Target, a putative DNA-binding protein from Brevibacillus: MILLETVGQRIRKLRKANNWTQEQFANRVNVSPQKVSNWERDYTSPSVEDIARIAQICNTESDYILTGRTSPLTSSAKSDKHLSEFENLFFFELDKLSEEDKKKALEHVRYLRYIAEQQK

Starting design, a 79-residue minibinder: SEDEAQVRELEKLSNGELVSLIKRLIKEIHEYRRKGDKKSAYRNIRTLKNIARVWAKFGYIYSAGYLNILVVIFRFQLQ

Structure prediction before any mutation:
């Protein structure tokens, strides 16, 4: 169970993972830096709208922010240039493979994701 | 465990720092593979797997998934 980590702690983790200051993060979420500071210190809770905005900007799900659980259906790399750079690197490495090996590798990962989803 | 300790250290890095590290690890894997140094290549692959664990913990599931695909590819190429 993830009850020991707070919503504020997860917001701080997401901000730091993107190498943003509280001010930069606040600007992206369209709130004051003081509001971000209060969230991260668990002094206040973000609204549902704030949580959705944070999830979108950090390329994660509202459920992760609320509960700490990850969803296998979570989309990635929407607004983070570093994650987009990694996705380019991934496809560069993938292009080095034969089409047969590329298909096998992707099928293997889809199968592992399917099994992980069933075990949830 | 040793993996859990590394994950905790990797959690301190920004995504920019993690991507730079991934680039270095991949370059080294190709070099170790060319030289036949499987032990060093597997060590780098283990670190990539731990980075994927960090990204999964932060909810970056598709980026973590892509990195796990690379891990599978690199392990296959060593066998």
């Amino acid at each position: 169970m993830i009850l020991l980590e707070t919503v504020g702690q997860r917001i701080r983790k997401l901000r730091k993972a993107n190498n943003w200051t509280q001010e930069q993060f606040a600007n992206r979420v369209n709130v004051s830096p003081q509001k971000v500071s209060n969230w991260e210190r668990d002094y206040t809770s973000p609204s549902v709208e704030d949580i959705a905005r944070i999830a979108q900007i950090c390329n994660t799900e509202s459920d992760y922010i609320l509960t700490g659980r990850t969803s296998p259906l979570t989309s990635s790399a929407k607004s983070d240039k570093h994650l987009s750079e990694f996705e380019n690197l991934f496809f560069f490495e993938l292009d080095k493979l034969s089409e047969e090996d590329k298909k096998k590798a992707l099928e293997h990962v889809r199968y592992l994701r399917y099994i992980a989803e069933q075990q949830k | 465990s040793e993996d859990e300790a590394q994950v905790r250290e990797l959690e301190k890095l920004s995504n920019g720092e993690l991507v730079s590290l991934i680039k270095r690890l991949i370059k080294e894997i190709h070099e170790y593979r060319r030289k036949g140094d499987k032990k060093s290549a597997y060590r780098n692959i283990r670190t990539l797997k731990n980075i994927a664990r960090v990204w999964a913990k932060f909810g970056y599931i598709y980026s973590a998934g892509y990195l796990n695909i690379l891990v599978v590819i690199f392990r296959f190429q060593l066998q």

The site is mostly helical. Target L83, F86, L89 and F90 form a hydrophobic patch bordered by acidic D80, E85, E87 and E93, while a further helical stretch presents A105 through R113. The binder meets this surface with helices 2, 3 and 4, gathering I22, W55, Y66, L67 and L70 around target F86. At the border, binder N15 and H30 hydrogen-bond to target D80 and E93 respectively, and binder K23 forms a salt bridge with target E85.

All structures and binding outcomes here are predicted rather than measured. Each mutant is built on the current lead, initially the starting design, and compared with it. Edited residues always belong to the binder.

## Mutant 1: positions 57, 67 and 69

The K57→N, L67→Y, I69→M variant is predicted to lose much of its affinity. In the lead, L67 rests on target F86 and I69 on target F90, while K57 has no lasting partner. Tyrosine may crowd the patch, but the mutant cannot be placed reliably, and no single edit can be blamed.

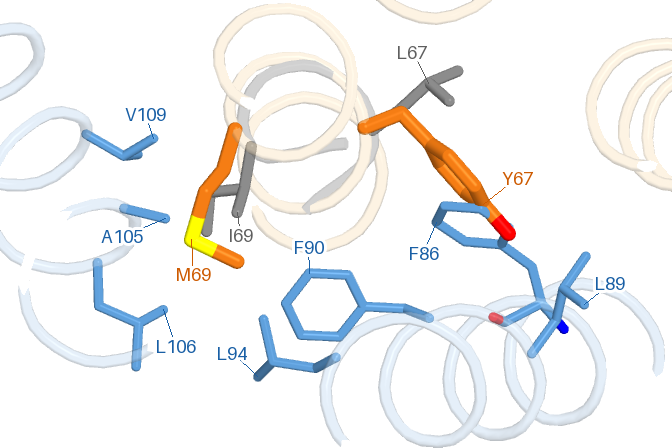
L67→Y and I69→M overlaid on the lead's pose near target F86 and F90, with old side chains gray, new ones orange and target residues blue. These views use one predicted model apiece and draw its polar contacts as dashes; a bond that most other predictions lack is treated as absent in the text.

## Mutant 2: positions 16, 23 and 56

The G16→T, K23→H, A56→S variant is dropped, as it is predicted to bind worse. Histidine, shorter than lysine and mostly uncharged, would poorly replace the salt bridge to target E85. That remains conjecture, since the binding geometry is uncertain and the edits come together.

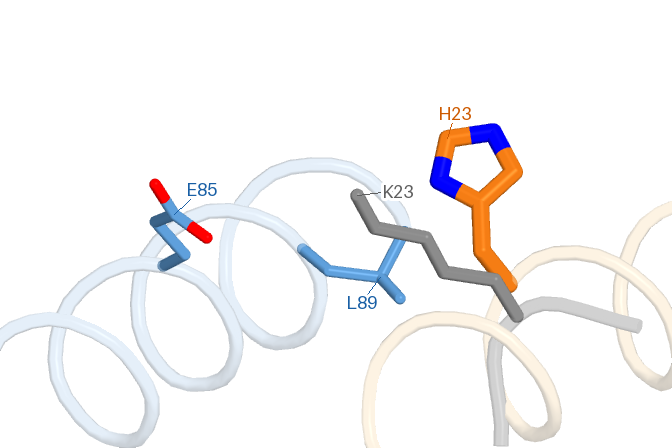
K23→H beside target E85 and L89.

## Mutant 3: position 16

With G16→T alone, predicted binding weakens. G16, in helix 2, just grazes target H82, so a branched side chain may lack room, although no dependable pose confirms this. This edit could be enough to explain the previous loss.

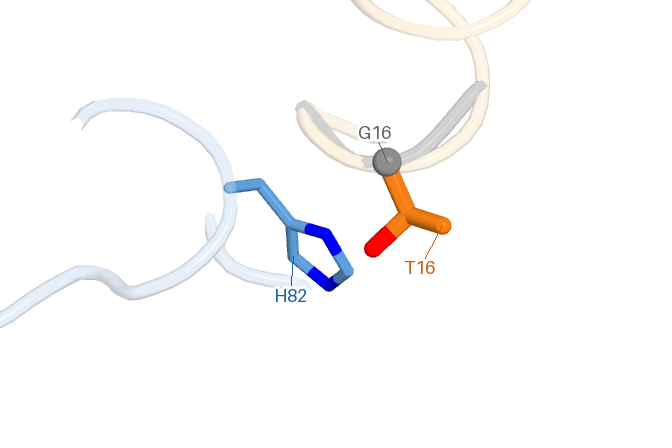
G16→T overlaid on the lead's pose beside target H82.

## Mutant 4: positions 26, 62 and 63

After I26→T, Y62→F and S63→A, computed affinity is reduced. In the lead, I26 lies against target L89 and E93, Y62 meets target R113, and S63 skims the patch. Losing nonpolar surface at 26 or the hydroxyl at 62 could matter, but the modelled complex is too uncertain to say.

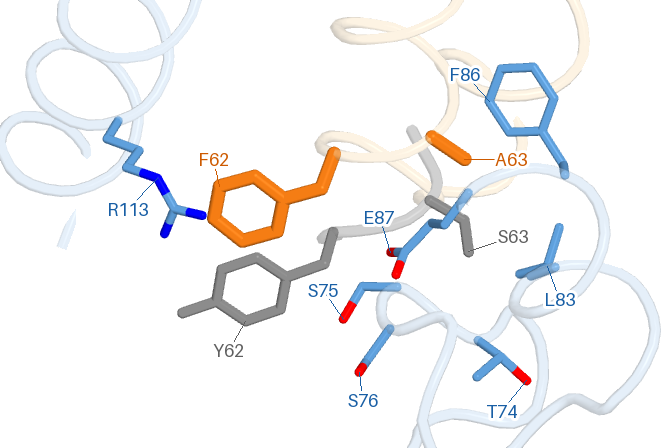
Y62→F and S63→A near target L83, F86, E87 and R113.

## Mutant 5: positions 23, 60 and 67

Engineered into the current lead, K23→E, Y60→W and L67→R greatly loosen predicted binding. No credible pose emerges, but two edits look costly: glutamate would repel target E85, and arginine brings a charge to a nonpolar contact with target F86. The effect of enlarging Y60, a loop residue on target L83, cannot be separated.

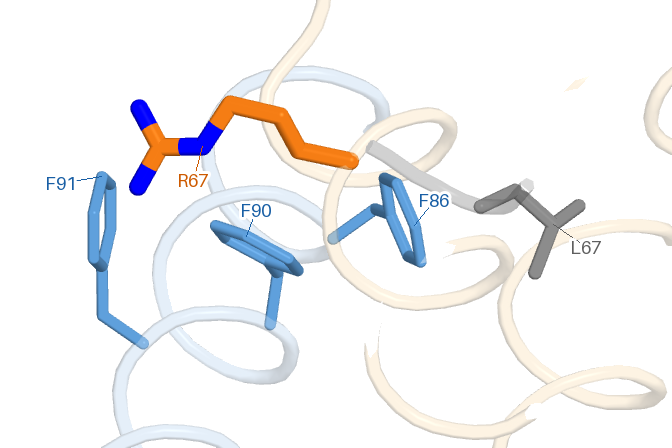
L67→R overlaid on the lead's pose near target F86, F90 and F91.

## Mutant 6: position 63

The S63→A edit is predicted to be affinity-neutral and is not kept. The pose shifts, and this helix 4 residue still brushes target L83 and F86, though no longer E87. Its hydroxyl appears dispensable, which points to the other edits in mutant 4.

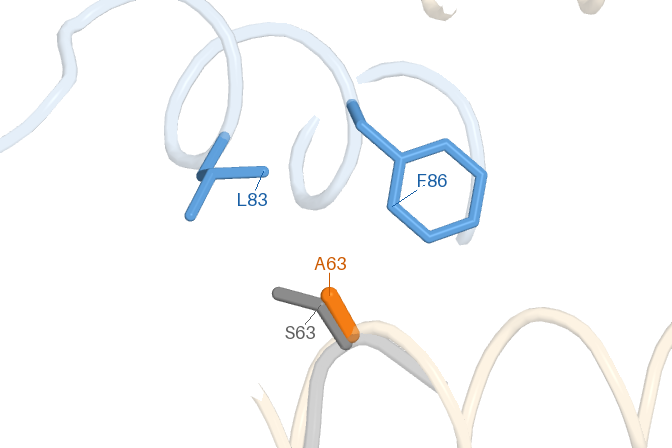
S63→A near target L83 and F86, with the old binder overlaid on the new pose.

## Mutant 7: position 72

The V72→R variant gains predicted affinity and becomes the current lead. Valine at this helix 4 position has no steady partner, whereas the longer arginine just reaches target H108. A flexible, polar side chain may suit the edge of the site, but so light a touch hardly explains the gain.

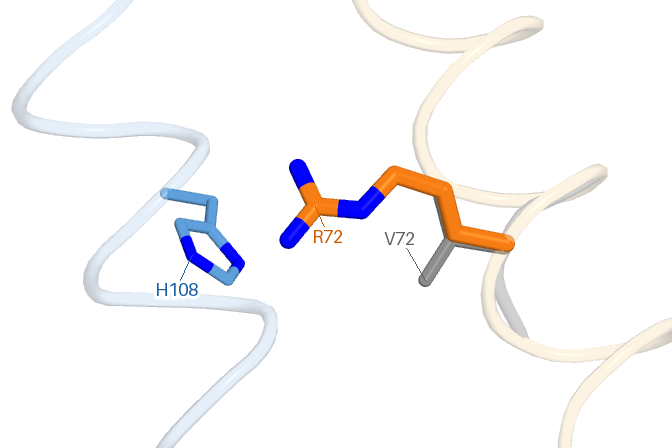
V72→R beside target H108, with the old binder overlaid on the new pose.

## Mutant 8: position 15

The N15→D variant brings no clear gain or loss in predicted binding, so the lead stands. N15 hydrogen-bonds to target D80 and touches L83; aspartate, in a shifted pose, leans on target H82 instead. The new contact may offset those lost.

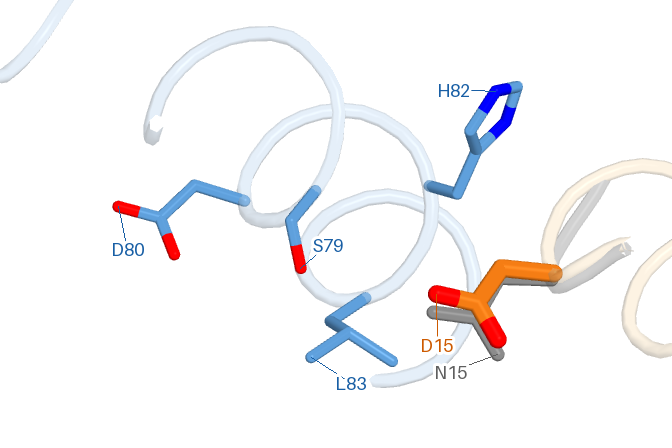
N15→D among target S79, D80, H82 and L83.

## Mutant 9: positions 22, 55 and 69

With I22→F, W55→L and I69→W, modelled binding weakens sharply. In the lead, I22 and W55 both meet target F86, while I69 fits against target F90, H108 and V109. The replacements are all hydrophobic, suggesting a mismatch of shape, though the mutant's placement is unresolved.

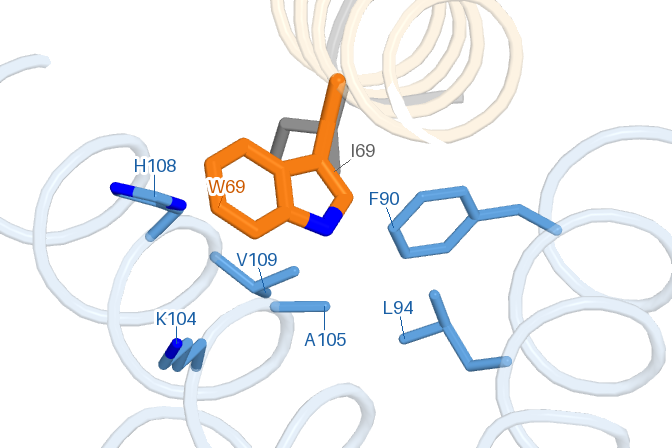
I69→W overlaid on the lead's pose near target F90, H108 and V109.

## Mutant 10: position 66

After Y66→L, predicted affinity is greatly improved, and this mutant becomes the current lead. Leucine keeps the tyrosine's contacts with target F86, E87, F90, V109 and L112 but gives up a hydrogen bond to R113. The pose shifts: binder Y62 trades target A116 for L112, and binder S63 and L70 ease off target F86. A compact aliphatic side chain may let helix 4 seat better in this largely nonpolar pocket.

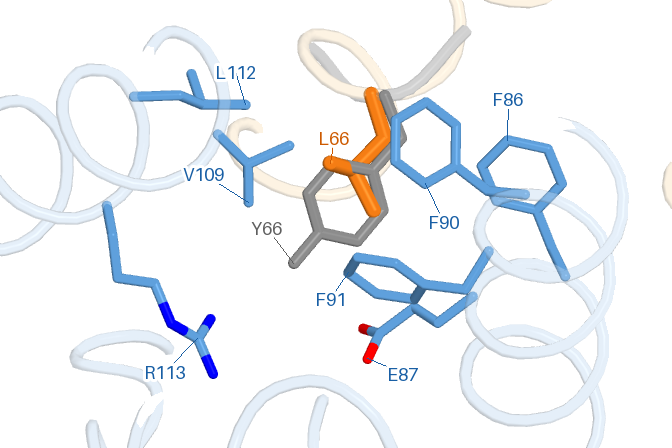
Y66→L among target F86, E87, F90, V109, L112 and R113.

## Mutant 11: positions 61, 63 and 76

Built into the current lead, I61→P, S63→A and F76→H tighten predicted binding, and all are carried forward. Before and after, residues 61 and 63 only graze the target, and 76 has no stable contact. The benefit may be indirect, as binder Y62 gains a hydrogen bond to target E87 and binder L70 returns to target F86.

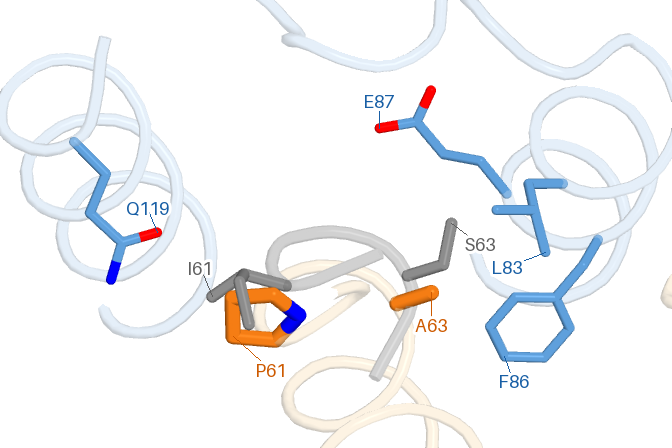
S63→A and I61→P with target L83, F86, E87 and Q119.

## Mutant 12: position 55

The W55→Y edit is predicted to be strongly affinity-reducing. Tryptophan reaches from helix 3 to target L83 and F86, whereas tyrosine holds neither. Binder N15, L66 and L70 also lose contacts, despite gains along helix 2. The larger indole ring seems necessary to cover this part of the patch.

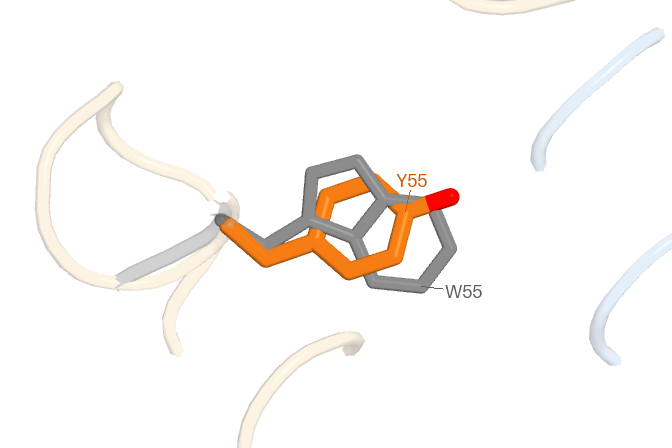
W55→Y, with the old binder overlaid on the new pose and no target residue near enough to draw.

## Mutant 13: position 66

The L66→M variant loses predicted affinity. Methionine retains target F86, E87 and F90 but exchanges V109 for F91, and binder Y62 leaves target L73. Though similarly hydrophobic, a flexible, unbranched chain probably fills the pocket less snugly than leucine.

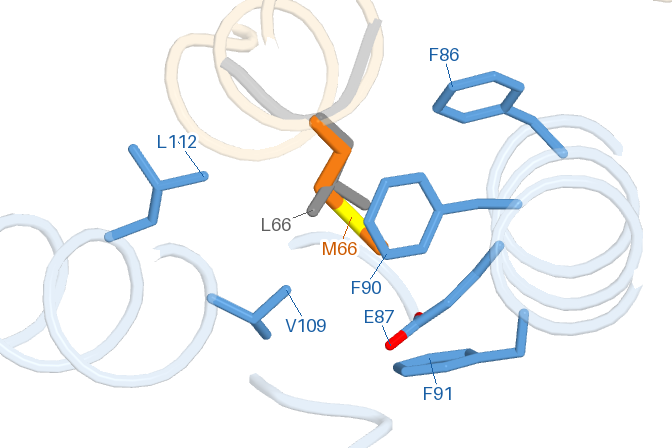
L66→M among target F86, F90, F91 and V109.

## Mutant 14: position 66

The L66→A variant is set aside, with far worse predicted binding. Alanine still touches target F86 and F90 but falls short of E87 and V109. Binder Y62 also loses target L73, L112 and its hydrogen bond to E87, suggesting that an underfilled pocket unsettles the neighbouring helical turn.

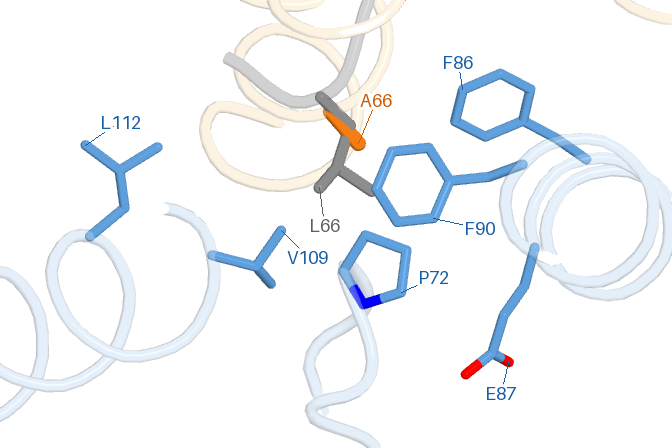
L66→A among target F86, E87, F90 and V109.

## Mutant 15: position 61

With P61→I, which restores the original residue, computed binding weakens. Proline therefore seems to contribute to the gain in mutant 11. Only a faint contact with target Q119 disappears, so the likelier reason is conformational: proline's constrained backbone often suits the start of a helix, here helix 4.

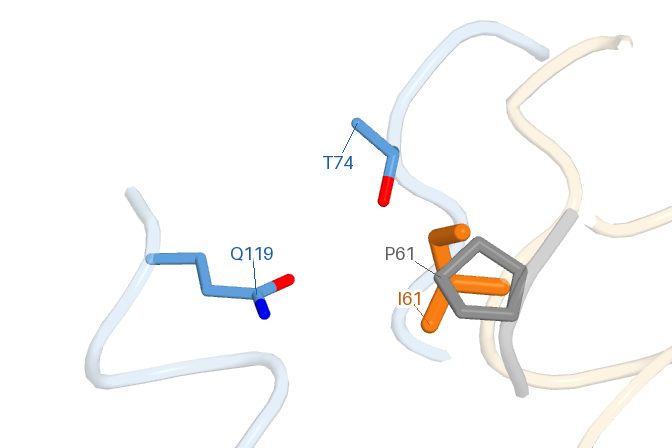
P61→I near target T74 and Q119.

## Mutant 16: position 26

After I26→L, predicted affinity is essentially unchanged, and the lead keeps isoleucine. Leucine stays on target E93 but releases L89, which binder K23 picks up, while binder L70 slips off target F86. This part of helix 2 apparently tolerates a swap that preserves size and hydrophobicity.

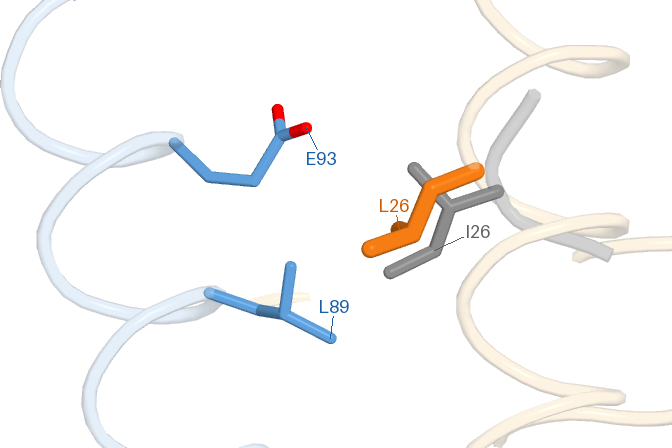
I26→L beside target L89 and E93.

## Mutant 17: positions 22, 60 and 69

Introduced into the current lead, I22→P, Y60→F and I69→M severely loosen predicted binding. The original residues contact target F86, L83 and F90 respectively, and the mutant finds no trustworthy pose. Proline within helix 2 is a natural suspect because it breaks backbone hydrogen bonding, but its effect is not isolated.

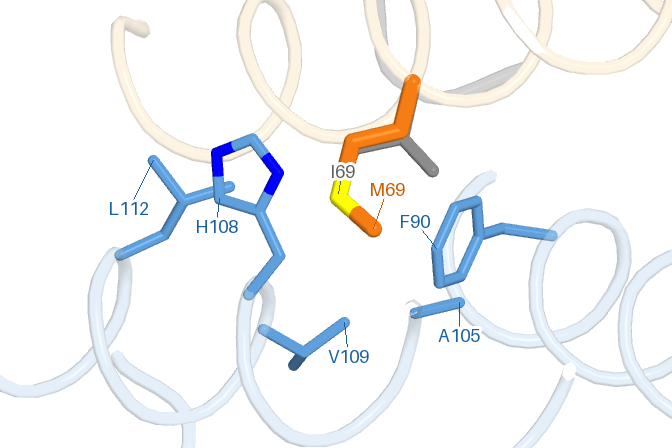
I69→M overlaid on the lead's pose near target F90, H108 and V109.

## Mutant 18: position 66

The L66→S edit is computed to be strongly affinity-reducing. Like alanine, serine keeps target F86 and F90 but loses E87 and V109. Binder Y62 also gives up target L73 and a hydrogen bond to R113. Small size is the likely shared problem, and a hydroxyl is costly to bury among nonpolar groups.

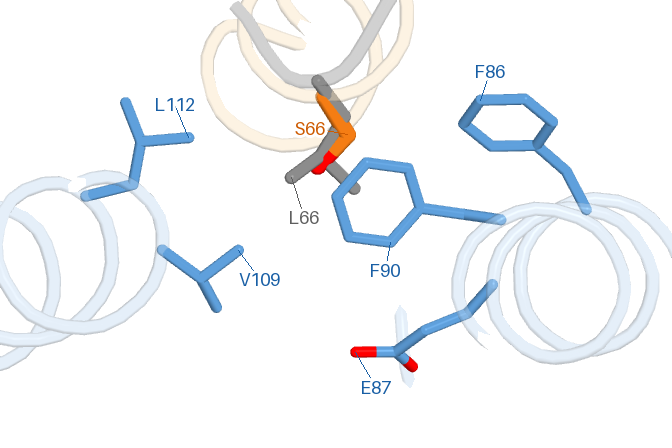
L66→S among target F86, E87, F90 and V109.

## The final design

The best design is mutant 11: SEDEAQVRELEKLSNGELVSLIKRLIKEIHEYRRKGDKKSAYRNIRTLKNIARVWAKFGYPYAAGLLNILVRIFRHQLQ

It carries I61→P, S63→A, Y66→L, V72→R and F76→H, all in helix 4. Its interface is confidently modelled, and it is predicted to bind far better than the starting design.

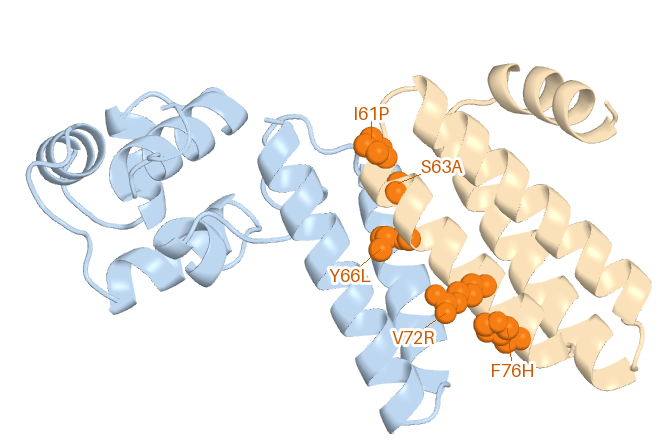
The final complex, with the target pale blue, the binder pale orange and side chains that differ from the start as orange spheres.

## What this target wants

The predictions favor a closely fitted hydrophobic surface over target L83, F86 and F90, supplied by binder I22, W55, L66, L67, I69 and L70. The clearest preferences are tryptophan over tyrosine at 55, and leucine at 66 over aromatic, unbranched or small replacements.

Around this core, the favored design pairs binder N15 with target D80, K23 with target E85, H30 with target E93, and Y62 with target E87 and R113, although no single edit shows these polar links to be essential. Binder P61 and R72 help predicted binding despite scant contact. Aspartate at binder position 15, leucine at 26, and serine or alanine at 63 are tolerated.

The predictions argue against shrinking binder residues 55 or 66 and against threonine at 16. Less certainly, because those edits come only in combination, they also disfavor charge or extra bulk in the core, an acid facing target E85, and proline inside helix 2.